# Tuning a nanobody against NHP2-like protein 1

The target, NHP2-like protein 1: LLLTNRNSADSVVNPKAYPLADATLSKTILDLVQQAANYKQLRKGANEATKTLNRGISEFIVMAADAEPLEIILHLPLLCEDKNVPYVFVRSKQALGRACGVSRPVIATSVTIKEGSQLKPQIQSVQMAIERLLV

The starting nanobody, numbered sequentially along its chain: QLQLVESGGGLVQAGGSLRLSCTASGRPAVMGWFRQGPGKEREFVALIRWRGGRTYYADSVKGRFTISRDNAKNTLYLQMNSLKSEDTAVYYCAALERIPTKLRDAPYWGKGTRVTVSS

Backbone model:
């Protein structure tokens, strides 16, 4: 009989949370999300992310692999494919919430298009890093 | 179960152009091209995400090769311009039915089409 509890940060991630950023890329993504919040280029929440995709104003989508249940955000990868928007999962909704500047978990966020943004080089670098994850 | 049939390979002089095709028997989520030169490991060339058409290229071919698809015909293309001797390889088409796998680990591959670039 198994009596050991193994719910650690190194637990197996749901394979549907794809692509999953490694630790280094996750740090880069979360730092950029925080800057996007500061520059008012961020929408928080699955519904807000959906709206930005439908409006064509999203640069990329960040989701949390530990959303419970994960199925509540799984329409986002499909919508991103339809709209040609890069998307990626990070492991922790708590970490994503902190990057967004809120004290609650956040399961999805959208970094939005802003003409003339000082963040454009970092956004483009993240977009390319996301594309490399599929290869 | 996707079946993939490549065509369009051949002999071409350096600086020339060639277009490869790959017809899929069903609808993919991602398709792409890999190549294997003599004595070398298979390497990534380009991919396209089928629904929206977003593309990604290896640095060695960026600007010279163009990947595209014809959604109605379930056909993938690779337009290869400014060919170099280094592009000599067997070119393989690969496909994913679902994205939660890397393209290099795809379950469906064509048999390959040979491209030879002569000096």
């Amino acid at each position: 009989l198994l009596l050991t509890n193994r719910n650690s940060a190194d637990s197996v991630v749901n394979p549907k949370a794809y692509p999953l950023a490694d630790a280094t890329l996750s740090k880069t993504i979360l730092d950029l999300v925080q800057q996007a919040a500061n520059y008012k280029q961020l929408r928080k929440g699955a519904n807000e992310a959906t709206k930005t995709l439908n409006r064509g104003i999203s640069e990329f989508i960040v989701m949390a692999a530990d959303a419970e249940p994960l199925e509540i955000i799984l329409h986002l990868p499909l919508l991103c494919e339809d709209k040609n928007v890069p998307y990626v999962f990070v492991r922790s909704k708590q970490a994503l919430g902190r990057a967004c500047g809120v004290s609650r978990p956040v399961i999805a966020t959208s970094v939005t298009i802003k003409e003339g943004s000082q963040l454009k080089p970092q956004i483009q670098s993240v977009q390319m890093a996301i594309e490399r994850l599929l290869v | 179960q996707l079946q993939l049939v490549e065509s369009g390979g051949g002999l071409v002089q350096a600086g020339g152009s060639l277009r490869l095709s790959c017809t899929a028997s069903g609808r993919p989520a991602v398709m792409g091209w890999f190549r294997q030169g003599p004595g070398k490991e298979r390497e990534f060339v380009a991919l396209i995400r089928w629904r929206g058409g977003r593309t990604y290229y290896a640095d060695s071919v960026k600007g010279r090769f163009t990947i595209s698809r014809d959604n109605a015909k379930n056909t993938l293309y690779l337009q290869m311009n400014s060919l170099k001797s280094e592009d000599t390889a067997v070119y393989y088409c690969a496909a994913l039915e679902r994205i939660p796998t890397k393209l290099r680990d795809a379950p469906y591959w064509g048999k390959g089409t040979r491209v030879t670039v002569s000096s």

Every structure and binding outcome here is computed, and none is measured.

## Step 1: G53→A

Is the binder carrying G53→A at least as good as the starting design?

Prediction: No, it falls far short. G53 only grazes target N84. Alanine finds no steady contact, and neighbouring binder R54 loses its backbone hydrogen bond to N84. This turn may need glycine's flexibility.

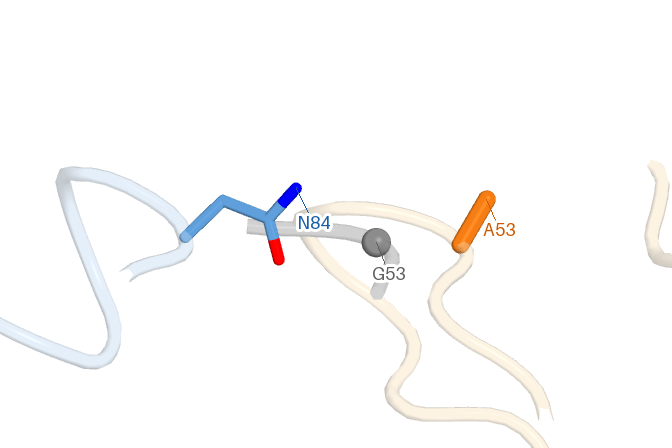
G53→A near target N84, with the old side chain gray, the new one orange and target residues blue. In every panel, a dashed line is a polar contact in that particular model; a bond that most other predictions lack is treated as absent in the text.

## Step 2: T101→G

How should T101→G bind relative to the starting design?

Prediction: Likely better, and it becomes the current lead. Threonine merely brushes target Y18 and L134, whereas glycine's backbone hydrogen-bonds to Y18. Elsewhere, packing is gained at target D82 and P86 and reduced at E81, L134 and V135. The loop may settle more comfortably without threonine.

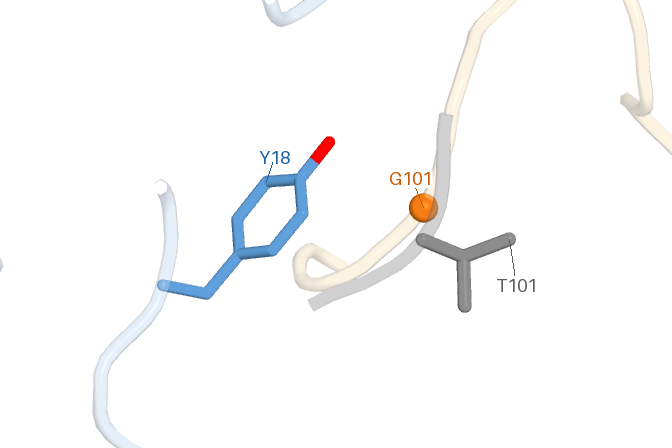
T101→G beside target Y18.

## Step 3: V30→I and K102→P

Would V30→I with K102→P improve on the current lead?

Prediction: No, a large setback. Binder position 30 touches target L134 either way. Proline rests against target Y18, giving up lysine's hydrogen bond to the L133 backbone and its contact with V135. Binder G101 also loses its bond to Y18. This pair alone cannot show which swap is responsible.

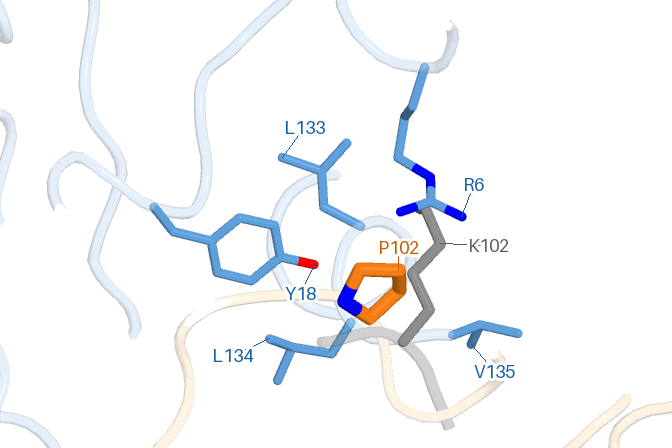
K102→P with target Y18, L133, L134 and V135.

## Step 4: R49→F

Could R49→F strengthen binding?

Prediction: No, it likely weakens it greatly. Arginine forms salt bridges with target E81 and E131 and lies against L134. The variant has no reliable pose to inspect, but a neutral ring presumably cannot replace a positive charge between two glutamates.

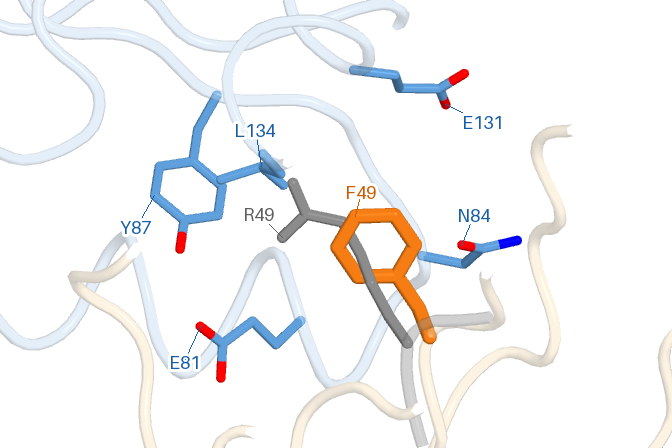
R49→F with target E81, E131 and L134.

## Step 5: R54→I and L103→M

With R54→I and L103→M, is binding stronger or weaker?

Prediction: Much weaker. Isoleucine still touches target P86 and E131, but the salt bridge to E131 and the backbone bond to N84 disappear. Methionine preserves the backbone bond to target L134, though binder V30 loses contact there. Losing arginine is the likelier cause, but the swaps are not separated.

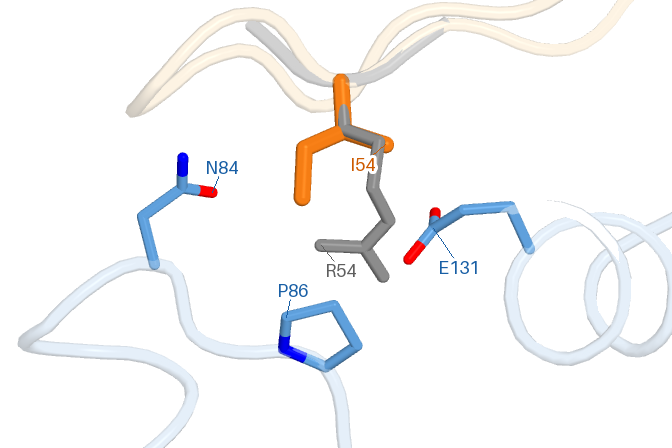
R54→I with target N84, P86 and E131, the old binder laid onto the new pose.

## Step 6: R54→F and G101→L

Does R54→F with G101→L at least match the current lead?

Prediction: No, it falls far below. The variant cannot be placed on the target with confidence. The swaps remove the charge that pairs with target E131 and alter the residue that bonds to target Y18, so either could contribute.

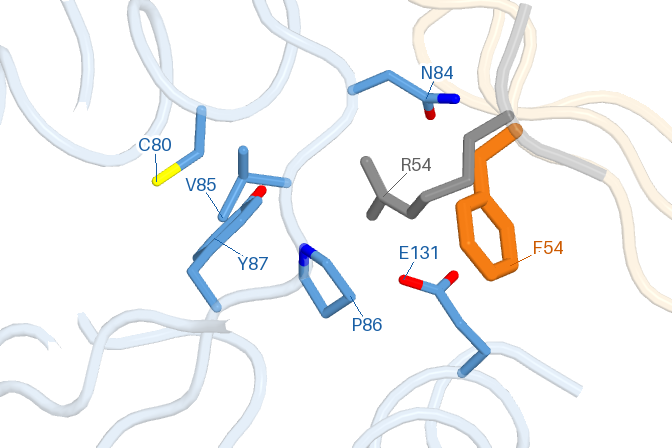
R54→F with target N84, P86 and E131.

## Step 7: P100→N and K102→P

What should we expect from P100→N with K102→P?

Prediction: Likely improved binding. Both swaps join G101 in the current lead. Asparagine largely gives up the packing on target Y18, which the new P102 takes over. Lysine's contacts and G101's hydrogen bond go, but binder R51 and I99 now pack against target E81, and binder R104 against target V135. Since K102→P also appears in step 3, its value seems to depend on the accompanying swap.

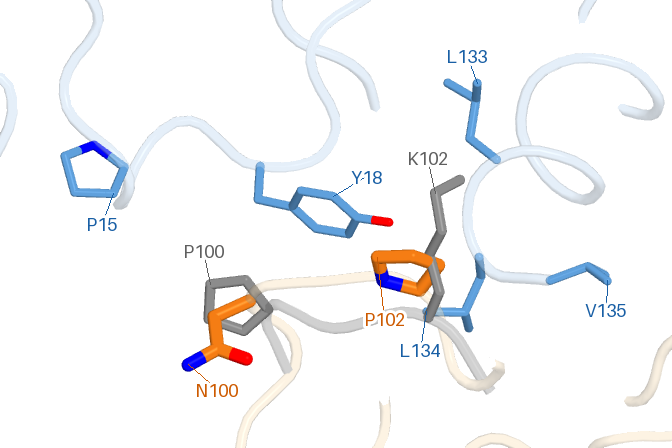
P100→N and K102→P with target P15, Y18 and L133 to V135.

## Step 8: V30→I

Would V30→I alone improve the current lead?

Prediction: No, a setback. Isoleucine keeps the contact with target L134, but binder R49 loses its packing there and its salt bridge to target E81. New contacts with target L78, P86 and E131 do not compensate. The extra bulk may displace R49, and this swap may also have hurt in step 3.

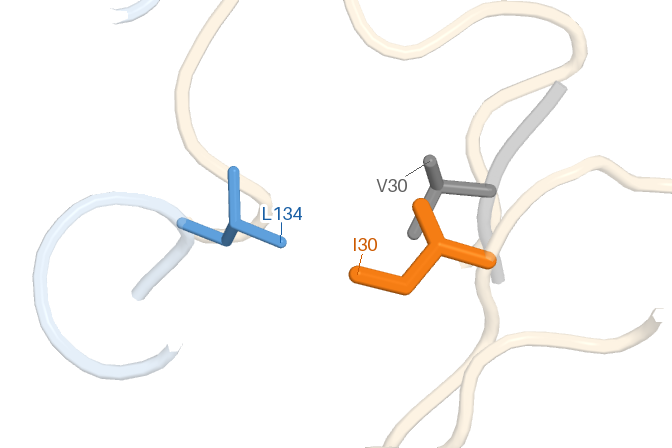
V30→I beside target L134.

## Step 9: L47→N and G52→T

Could L47→N with G52→T boost binding?

Prediction: No, it likely reduces it sharply. Leucine packs against target L134 and V135, while polar asparagine only skims the surface. Threonine loses glycine's backbone bonds to target E81 and N84, and binder V30 and R49 come away from L134. Two patches change, so neither swap takes sole blame.

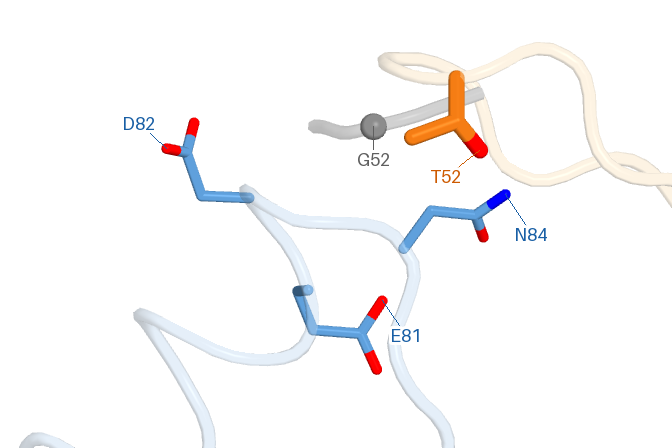
G52→T with target E81, D82 and N84.

## Step 10: P102→F and L103→Y

Do P102→F and L103→Y make binding stronger or weaker?

Prediction: Far weaker. In the current lead, P102 sits against target Y18, and L103 bonds backbone to backbone with target L134. Two aromatic rings may be hard to fit here, but without a dependable pose, contacts cannot settle the cause.

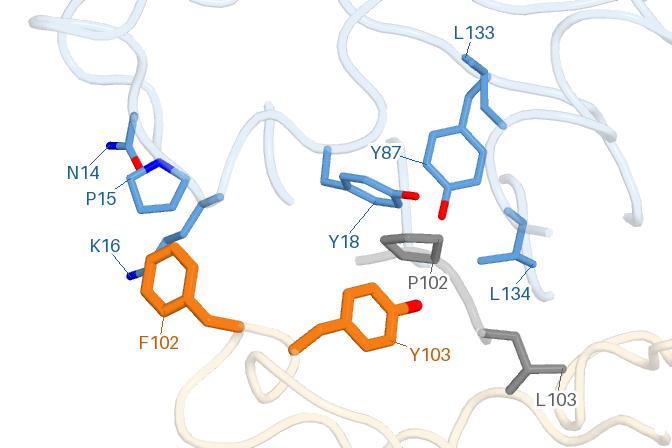
P102→F and L103→Y with target Y18, L133 and L134, the variant laid onto the earlier design's pose.

## Step 11: R54→K and P102→K

Does R54→K with P102→K clear the bar set by the current lead?

Prediction: No, it misses by a wide margin. K102 hydrogen-bonds to target Y18 and L133 and packs against L134 and V135. However, the pose shifts, and K54 touches target E131 without arginine's salt bridge or backbone bond to N84. Positive charge alone may not suffice at binder position 54.

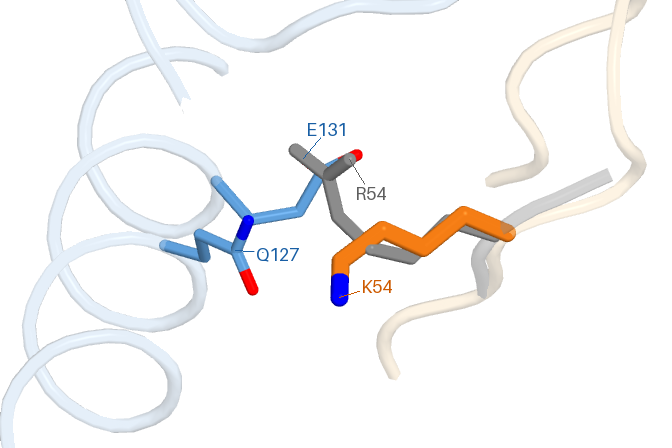
R54→K with target Q127 and E131, the old binder laid onto the new pose.

## Step 12: G101→P

How should G101→P compare with the current lead?

Prediction: Binding is likely impaired. Both residues only graze target Y18, but binder V30 loses target L134, and binder R49 loses its salt bridge to target E81. Despite gains elsewhere, a second consecutive proline may stiffen the loop into a less suitable shape.

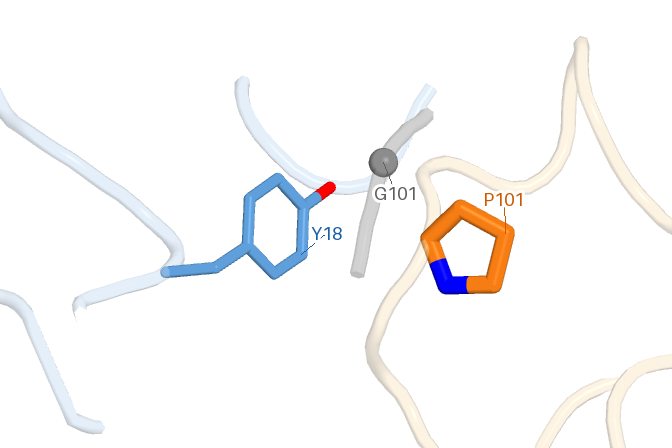
G101→P beside target Y18.

## Step 13: L47→E

Would adopting L47→E give us a better binder?

Prediction: No, a major setback. Glutamate scarcely reaches target L134 and V135, where leucine packs. Binder R49's salt bridge to target E131 and binder R54's backbone bond to target N84 also vanish. A charged group probably suits this hydrophobic patch poorly, and polar asparagine in step 9 may have a similar problem.

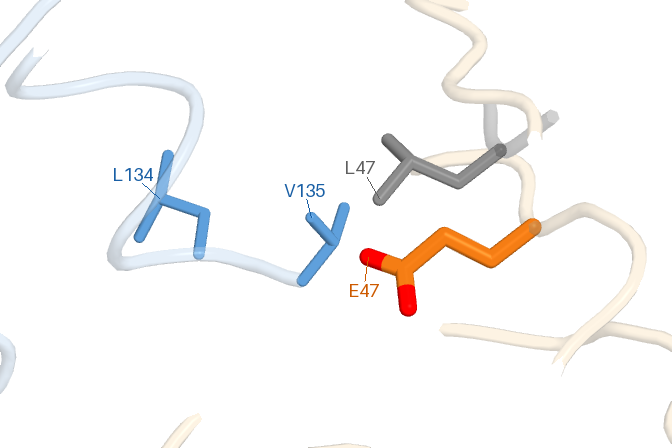
L47→E with target L134 and V135.

## Step 14: G52→S and I99→A

Could G52→S with I99→A tighten binding?

Prediction: No, it likely loosens it considerably. Serine rests against target N84 but lacks glycine's backbone bonds to E81 and N84. The short alanine loses isoleucine's packing against target Y18 and E81, and binder R51 stops packing against E81 too.

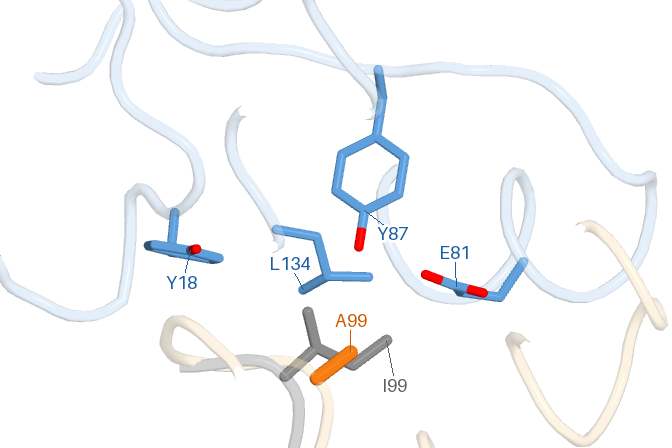
I99→A with target Y18, E81, Y87 and L134.

## Step 15: G52→S

With G52→S alone, is binding stronger or weaker?

Prediction: Neither, about equal, so the current lead stays. Glycine's backbone bonds are lost again. Serine packs against target N84, while binder R54 trades its backbone bond to N84 for a side-chain one and gains packing on target P86 and E131, which may compensate. This points to I99→A as the main cost in step 14.

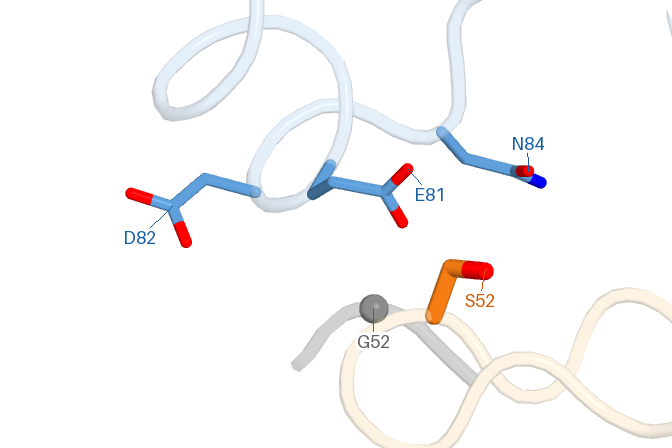
G52→S with target E81, D82 and N84.

## Step 16: G101→Y and P102→I

Is G101→Y with P102→I at least as good as the current lead?

Prediction: Yes, it roughly matches it, without replacing it. Both new residues make backbone hydrogen bonds to target Y18, and isoleucine packs against L134 and V135. Binder R104 loses its packing and backbone-to-backbone bond with V135, so gains and losses may cancel.

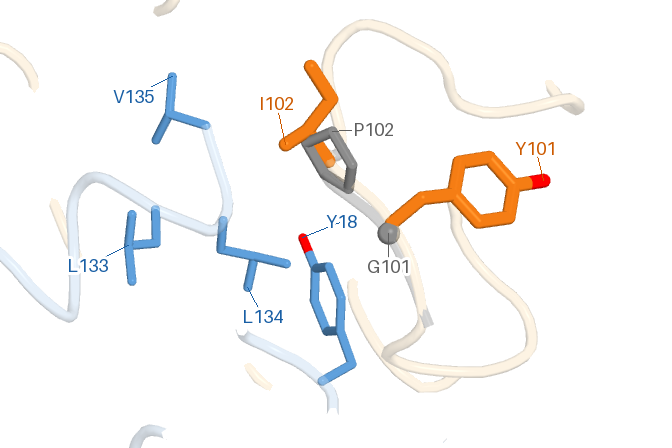
G101→Y and P102→I with target Y18, L133, L134 and V135.

## What this target wants

The best design comes from step 7 and carries P100→N, T101→G and K102→P. It has a confidently modelled interface and is predicted to bind far better than the start.

Its sequence: QLQLVESGGGLVQAGGSLRLSCTASGRPAVMGWFRQGPGKEREFVALIRWRGGRTYYADSVKGRFTISRDNAKNTLYLQMNSLKSEDTAVYYCAALERINGPLRDAPYWGKGTRVTVSS

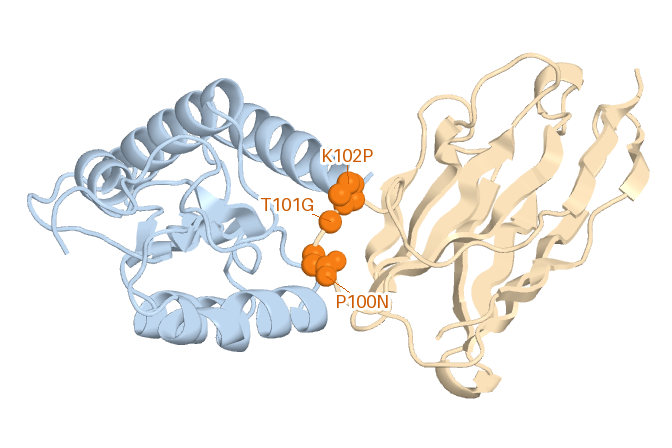
The final complex, with the target pale blue, the binder pale orange and side chains that differ from the start as orange spheres.

The predictions favor arginines facing the target's acidic residues: binder R49 pairs with E81 and E131, binder R51 with D82, and binder R54 with E131. Every replacement of R49 or R54 fares badly, though R54 is never changed alone.

The target's hydrophobic tail, L134 and V135, favors nonpolar partners. Binder V30, F44, L47 and Y56 surround it, while binder L103 and R104 hold its backbone. Around target Y18, the predictions favor a sizeable hydrophobic side chain at binder position 99, with either G101 and P102 or Y101 and I102 following. In the binder turn beside target N84, they favor glycine at 53 and accept glycine or serine at 52.

In the binder, they argue against removing those arginines, putting polar or charged groups at 47, enlarging V30 or G53, shrinking I99 and placing proline at 101.